Designing a minibinder against a TfoX N-terminal domain protein

A phenylalanine on a loop, with several methionines for company, marks the binding site on our target, a bacterial TfoX N-terminal domain-containing protein. The binder is an 86-residue helical miniprotein. All structures and outcomes here are computational predictions, and none comes from an assay.

Target sequence: MPKPSEQAKAAFTKLVPVEPAVTMRPMFGNLAAFVNGNMFAGLFGEDLFVRLPDDQSAPIRKQGGRDFEPMPGHAMKGYVTVPYTWRSKPRATQTWIAASLHFARGLPPKAAAGKKQAAAKKPTGRK

Starting binder: SEEEIEEEKRKFYKLVLEFFLYVMKKKFDSVLNEEQKKQVEIVQKIFNEGKYEDAIEYARQFPYLKKVLDEIIEFFYYFYPPKFLQ

Predicted structure:
């Protein structure tokens, strides 16, 4: 299973705003950031992706951002990679993460899948 | 509508299975035993028939395949949260 390095995780964590509504958690061996239950940024291996609508992605694409494709040929709509040099350019990277957080903060809140799944799996069927 | 939910469910499971088969064949091949490799090929066959729910149910019978599959379902849930899981 591909995993981000500890250095990539530490760098990403430093760039994510620390706020009560913002949480971070592992997901499929990676690390992702959520605001009110909506994912807005994450790691997939050594790649950093951010959630930006199409009309806000032109600046990051001009700087080398590309469609986020966790599987070759399958772009995740509304997600863009931050340029590969994101760890060496923390201020620019923080700007992209902040733009994504601003966008995602306006979305309807969502319950975490794990919380809902855990609650649904408290069965009484011992008999 | 229920038709929209069933179509969404079918699309979601298709995506999950495509990634599952990619991961099992490209990333995890070296850690699968021969029985697990056969199980993955059966999942591929059922997937090729367009029977996505059946492929999910088959894979979930085997602990390692189920573990990977359920993690992938959670992964894609946060990109495309389908109503049938909400």
């Amino acid at each position: 299973m591909p995993k981000p390095s500890e250095q990539a995780k530490a760098a990403f964590t430093k760039l994510v705003p620390v706020e009560p509504a913002v949480t971070m958690r592992p997901m499929f061996g990676n690390l992702a950031a959520f605001v009110n239950g909506n994912m807005f940024a994450g790691l997939f291996g050594e790649d950093l992706f951010v959630r930006l609508p199409d009309d806000q992605s032109a600046p990051i694409r001009k700087q080398g951002g590309r469609d986020f494709e966790p599987m070759p040929g399958h772009a995740m709509k509304g997600y863009v990679t931050v340029p590969y040099t994101w760890r060496s350019k923390p201020r620019a990277t923080q700007t992209w993460i902040a733009a994504s957080l601003h966008f995602a903060r306006g979305l309807p809140p969502k319950a975490a899948a794990g919380k809902k799944q855990a609650a649904a799996k408290k069965p009484t069927g011992r008999k | 509508s229920e038709e929209e939910i069933e179509e969404e469910k079918r699309k979601f499971y298709k995506l999950v299975l495509e990634f599952f088969l990619y991961v099992m064949k490209k990333k995890f091949d070296s850690v699968l035993n021969e029985e697990q490799k056969k199980q993955v090929e059966i999942v591929q066959k059922i997937f090729n028939e367009g029977k996505y729910e059946d492929a999910i149910e088959y894979a979930r019978q085997f602990p390692y395949l189920k573990k990977v599959l359920d993690e992938i379902i959670e992964f894609f849930y946060y990109f495309y949260p389908p109503k049938f899981l909400q």

That phenylalanine is target Phe28. The binder's fourth helix lies against it and against strand residues of the target, including Met27, Met39 and Phe44, while the first helix meets the target loop carrying Pro70, Met71 and His74. Every mutation is in the binder, and each variant is built from and compared with the best design so far, the incumbent.

1. Leu15Lys/Ile72Tyr changes a first-helix leucine resting on target His74 and a fourth-helix isoleucine resting on target Phe28. In the presence of this pair, predicted binding appears diminished. The binder shifts, Lys15 finds no steady partner, and Tyr72 meets target Met1 instead, hydrogen-bonding to its backbone. Losing the original nonpolar contacts may be the cost, though neither mutation can be singled out.

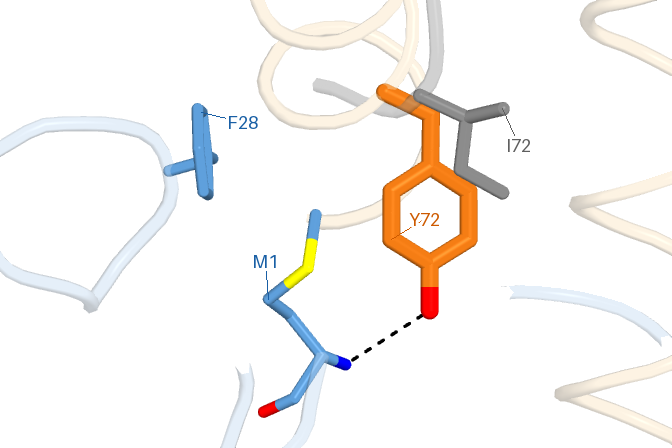
Ile72Tyr near target Met1 and Phe28, with the old side chain gray, the new one orange and target residues blue. In every panel, a dashed line is a polar contact in that particular model; the text follows the consensus of the predictions, so the two can differ.

2. Leu15Ile/Phe19Tyr alters the same leucine beside target His74 and a first-helix phenylalanine touching target Phe44, Pro70 and Met71. As a variant of the incumbent, it is predicted to bind about equally well, and the starting design stays. Ile15 lets go of His74, while Tyr19 trades Phe44 for target Met1. The leucine's contact therefore looks dispensable.

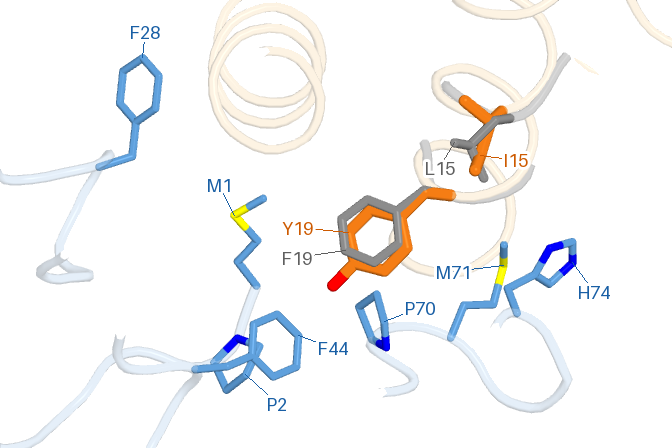
Leu15Ile/Phe19Tyr with target residues including Phe44, Pro70, Met71 and His74.

3. Phe79Leu changes a fourth-helix residue nestled among target Met39, Phe49, Phe68, Met76 and Tyr79. If this mutation were made, binding would be expected to improve, so the variant becomes the incumbent. Leucine keeps those neighbours except Met76 and adds a backbone hydrogen bond to target Tyr79, while binder Tyr80 settles against target Lys77 and Tyr79. A smaller hydrophobic side chain may let the helix seat more comfortably.

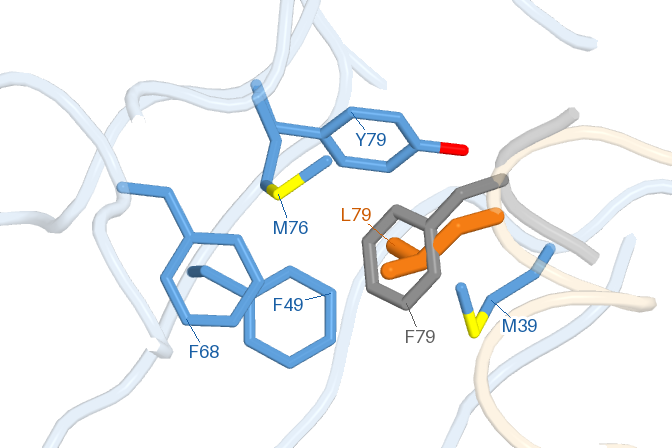
Phe79Leu among target Met39, Phe49, Phe68, Met76 and Tyr79.

4. Asn48Asp puts a negative charge on the second helix, at a position with no lasting target contact. With it, computed binding comes out about equal to the incumbent's, and the mutation is not kept. Aspartate finds no partner either, presumably because it lies too far from the interface.

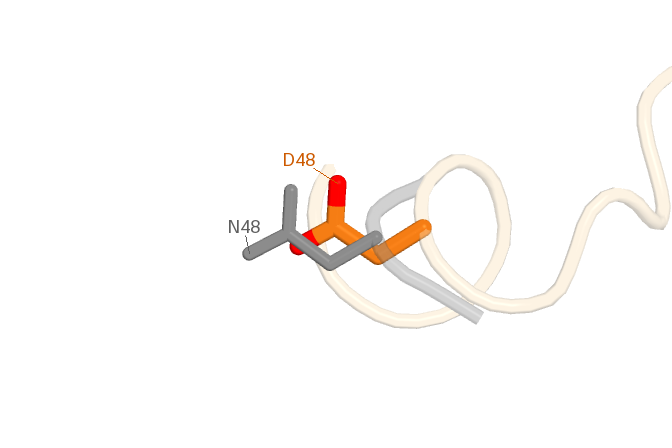
Asn48Asp, with no target residue near enough to draw.

5. Phe19Asn/Leu79Gly replaces the ring touching target Met1, Phe44, Pro70 and Met71, along with the leucine among target Met39, Phe49, Phe68 and Tyr79. In the presence of both mutations, predicted binding appears greatly diminished. No reliable bound arrangement emerges. The likely cause is lost hydrophobic surface on both contacting helices, and glycine may also loosen the fourth.

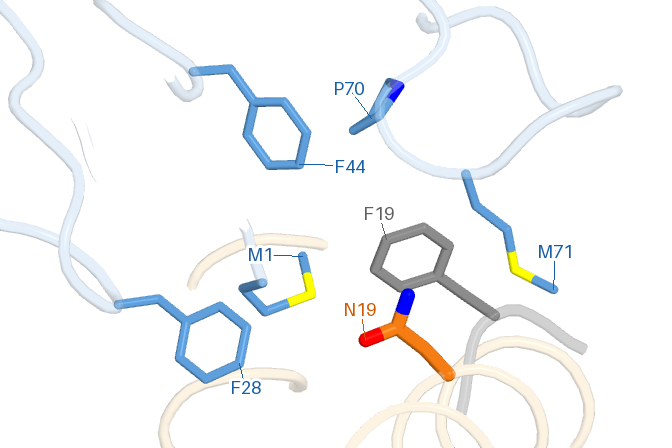
Phe19Asn with target Met1, Phe28, Phe44, Pro70 and Met71.

6. Phe75Leu swaps a fourth-helix ring that lies against target Met1, Phe44, Phe68 and Pro70. As a variant of the incumbent, it is modelled as a similarly effective binder and is not adopted. The binder repositions, bringing Leu75 onto target Met27 and Phe28, and its Phe19 and Ile72 also reach that Phe28. The new nonpolar contacts seem to compensate for the old.

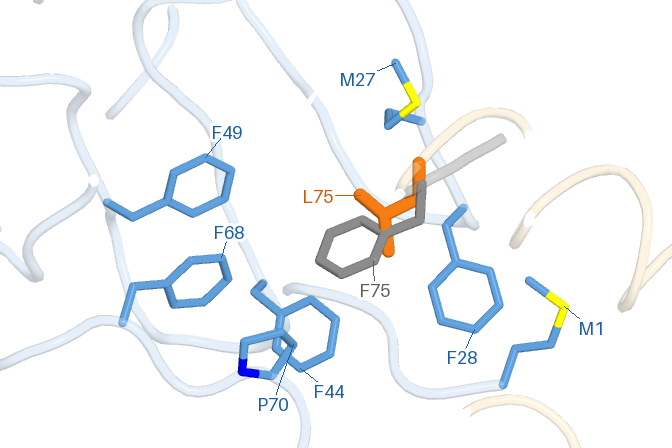
Phe75Leu with target residues including Met27, Phe28, Phe44 and Pro70.

7. Arg60Ala/Leu85Ile changes a third-helix arginine that grazes target Lys121 and a tail leucine that grazes target Gln117. If both were made, predicted binding would be essentially untouched, so the incumbent stands. Ala60 has no steady contact, and Ile85 leans on target Lys116. Such glancing original contacts probably contribute little.

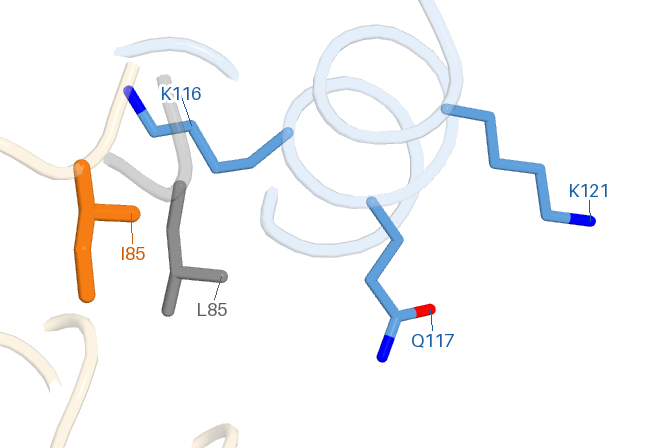
Leu85Ile near target Lys116, Gln117 and Lys121.

8. Leu79Gln puts an amide where leucine meets target Met39, Phe49, Phe68 and Tyr79. With glutamine, computed binding comes out far weaker than for the incumbent. The binder can no longer be placed with confidence. The two side chains are similar in size, so the probable trouble is polarity: an amide gives up water on entering an oily pocket and gets little back.

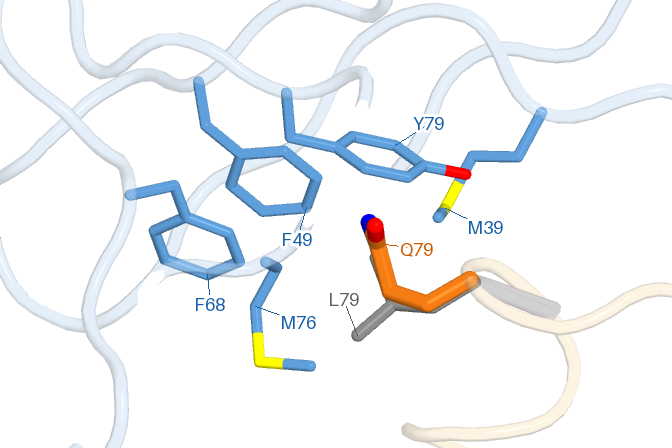
Leu79Gln laid onto the earlier design's pose, among target Met39, Phe49, Phe68, Met76 and Tyr79.

9. Glu71Phe/Phe75Met changes a fourth-helix glutamate lying on target Phe28 and the ring touching target Met1, Phe44, Phe68 and Pro70. In the presence of the pair, modelled binding appears sharply diminished. Phe71 reaches target Met1, Met27 and Phe28, but Met75 retains only Phe44, and binder Leu79 and Tyr80 lose hydrogen bonds to the target. The helix may sit less well, through either mutation or both.

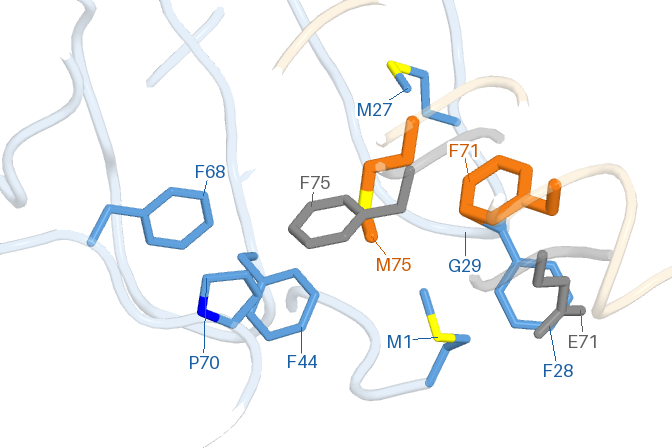
Glu71Phe/Phe75Met with target residues including Met1, Met27, Phe28 and Phe44.

10. Glu18Lys reverses the charge of a first-helix residue that brushes target Met71 and His74. As a variant of the incumbent, it is predicted to be about as effective, and it is left behind. Lysine rests against Met71, probably through its hydrocarbon stem, which would explain why the sign of the charge matters little.

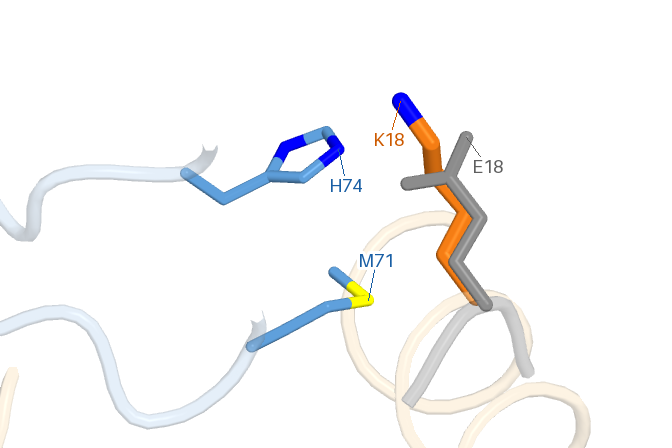
Glu18Lys beside target Met71 and His74.

11. Glu18Lys/Tyr80Phe combines that reversal with a change to the fourth-helix tyrosine that touches target Met76, Lys77 and Tyr79 and hydrogen-bonds to the Lys77 backbone. If these were made, binding would be expected to stay about level, leaving the incumbent in place. Lys18 now hydrogen-bonds to target His74, while Phe80 has no stable contact. Either the tyrosine contributes little or gains elsewhere offset its loss.

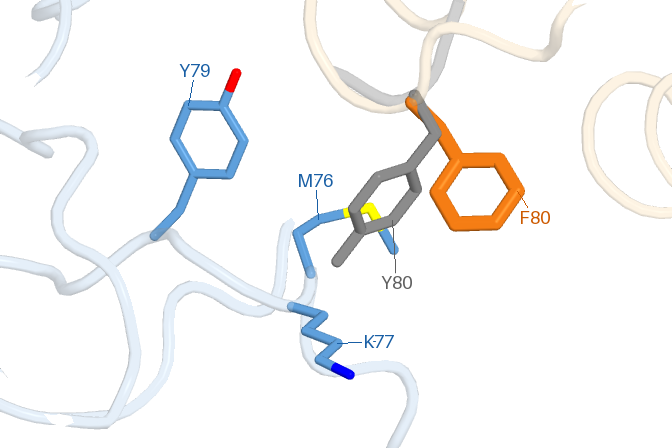
Tyr80Phe beside target Met76, Lys77 and Tyr79.

12. Phe75Arg places a positive charge where the ring meets target Met1, Phe44, Phe68 and Pro70. With arginine, predicted binding comes out much weaker than for the incumbent. There is no dependable model of the complex to inspect, but burying a charge against this nonpolar patch is probably expensive.

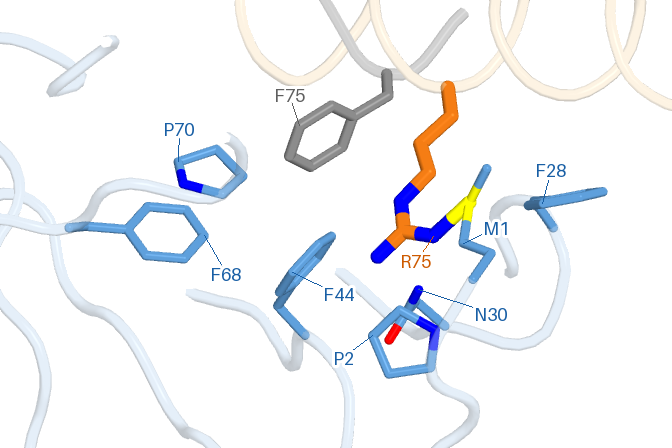
Phe75Arg with target residues including Phe28, Phe44, Phe68 and Pro70.

13. Phe28Val/Tyr80Val changes the binder's own Phe28, a first-helix residue without a steady target partner, and the tyrosine lying on target Met76, Lys77 and Tyr79. In the presence of the two valines, predicted binding appears enhanced, and both carry forward. Val28 stays out of contact and Val80 only skims Met76, while binder Glu18, Ile72 and Phe75 gain contacts with target Met71, Phe28 and Met27, respectively. A subtle reseating may help, but the contacts do not show which valine is responsible.

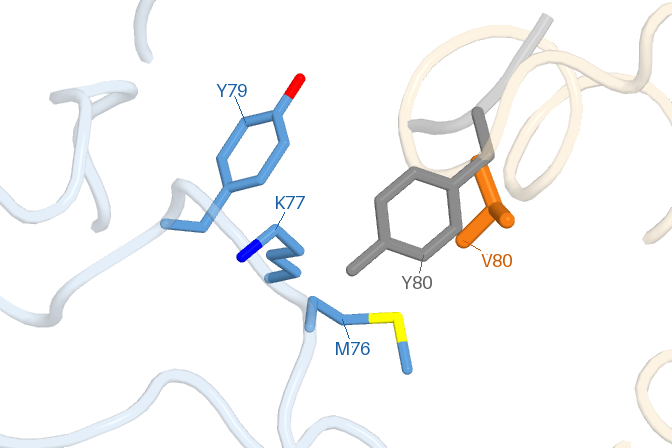
Tyr80Val beside target Met76, Lys77 and Tyr79.

14. Phe75His alters the ring that now spans target Met27, Phe28, Phe44, Phe68 and Pro70. As a variant of the incumbent, it is predicted to be a weaker binder. Histidine holds only target Phe28 and Phe44. Since leucine is tolerated here in an earlier incumbent, the position seems to depend more on hydrophobicity than on having a ring.

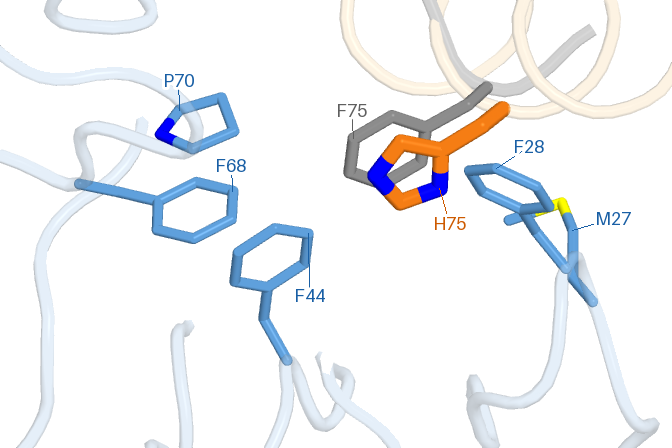
Phe75His among target Met27, Phe28, Phe44, Phe68 and Pro70.

15. Tyr77Ile/Leu85Lys replaces a fourth-helix tyrosine, which lies against target Lys110 and Ala113 and hydrogen-bonds with Lys110 and Ala111, and a tail leucine now free of steady contacts. If both were made, binding would be expected to suffer. Neither new residue holds on to the target. The tyrosine's lost contacts are the likelier explanation, although that mutation is not tested alone.

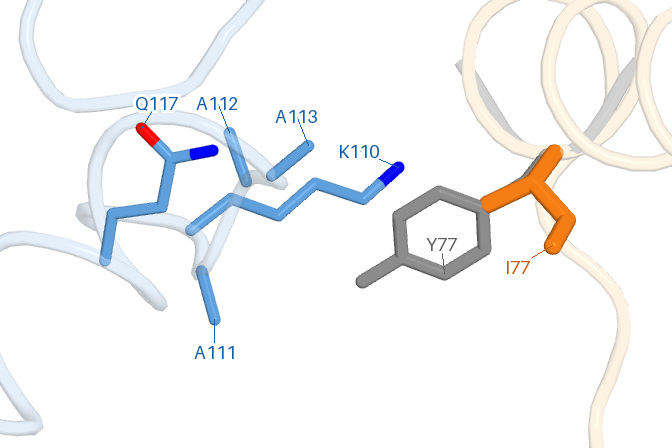
Tyr77Ile with target residues including Lys110, Ala111 and Ala113.

16. Glu18Gln/Glu71Pro replaces glutamates resting on target Met71 and Phe28, respectively. With this pair, computed binding comes out about equal to that of the incumbent, which stays. Each new residue keeps the same partner, suggesting that neither contact needs a charge. Proline often disrupts helices, yet no net penalty shows here.

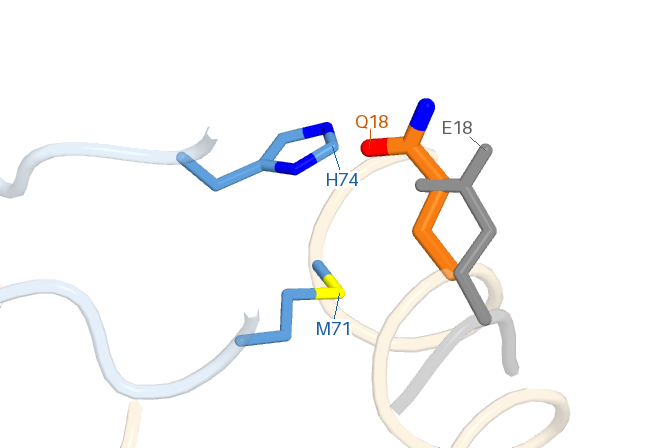
Glu18Gln beside target Met71 and His74.

17. Pro81Glu changes a loop residue just past the fourth helix that lightly touches target Lys110. In the presence of glutamate, predicted binding appears enhanced, and the mutation is kept. Glu81 forms salt bridges with target Arg51 and Lys110, and binder Gln86 adds a hydrogen bond to that lysine. An acid between two basic residues plausibly accounts for the gain.

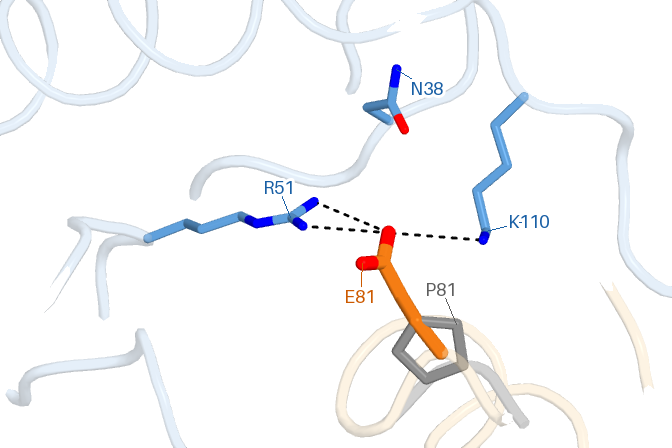
Pro81Glu near target Asn38, Arg51 and Lys110.

The best design of the series carries Phe28Val/Phe79Leu/Tyr80Val/Pro81Glu, and its predicted binding is far better than the starting binder's.

Final binder: SEEEIEEEKRKFYKLVLEFFLYVMKKKVDSVLNEEQKKQVEIVQKIFNEGKYEDAIEYARQFPYLKKVLDEIIEFFYYLVEPKFLQ

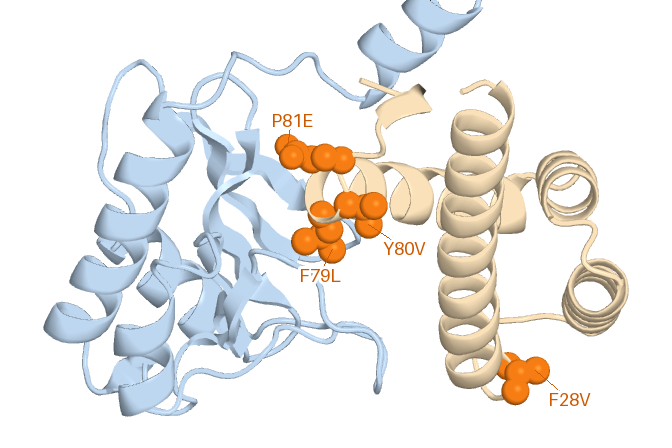
The whole final complex, with the target pale blue, the binder pale orange and side chains that differ from the start as orange spheres.

The predictions favor a hydrophobic interface carried by the binder's fourth helix, with Phe19 supporting it from the first. At binder position 79, leucine suits the pocket around target Met39, Phe68 and Tyr79 better than phenylalanine does. Position 75 takes phenylalanine or leucine against the patch around target Phe28. At the edge, the predictions favor glutamate at 81, facing target Arg51 and Lys110, and probably tyrosine at 77. Binder Tyr78 also contacts the target broadly, though no variant tests it. Positions 18 and 48 accept changes of charge, and position 80 can do without a ring, at least alongside Val28.

The main thing to avoid is polarity in the hydrophobic centre: glutamine at 79, or arginine or histidine at 75. The predictions also disfavor the pairs Phe19Asn/Leu79Gly, Glu71Phe/Phe75Met and Leu15Lys/Ile72Tyr, each of which gives up established nonpolar contacts.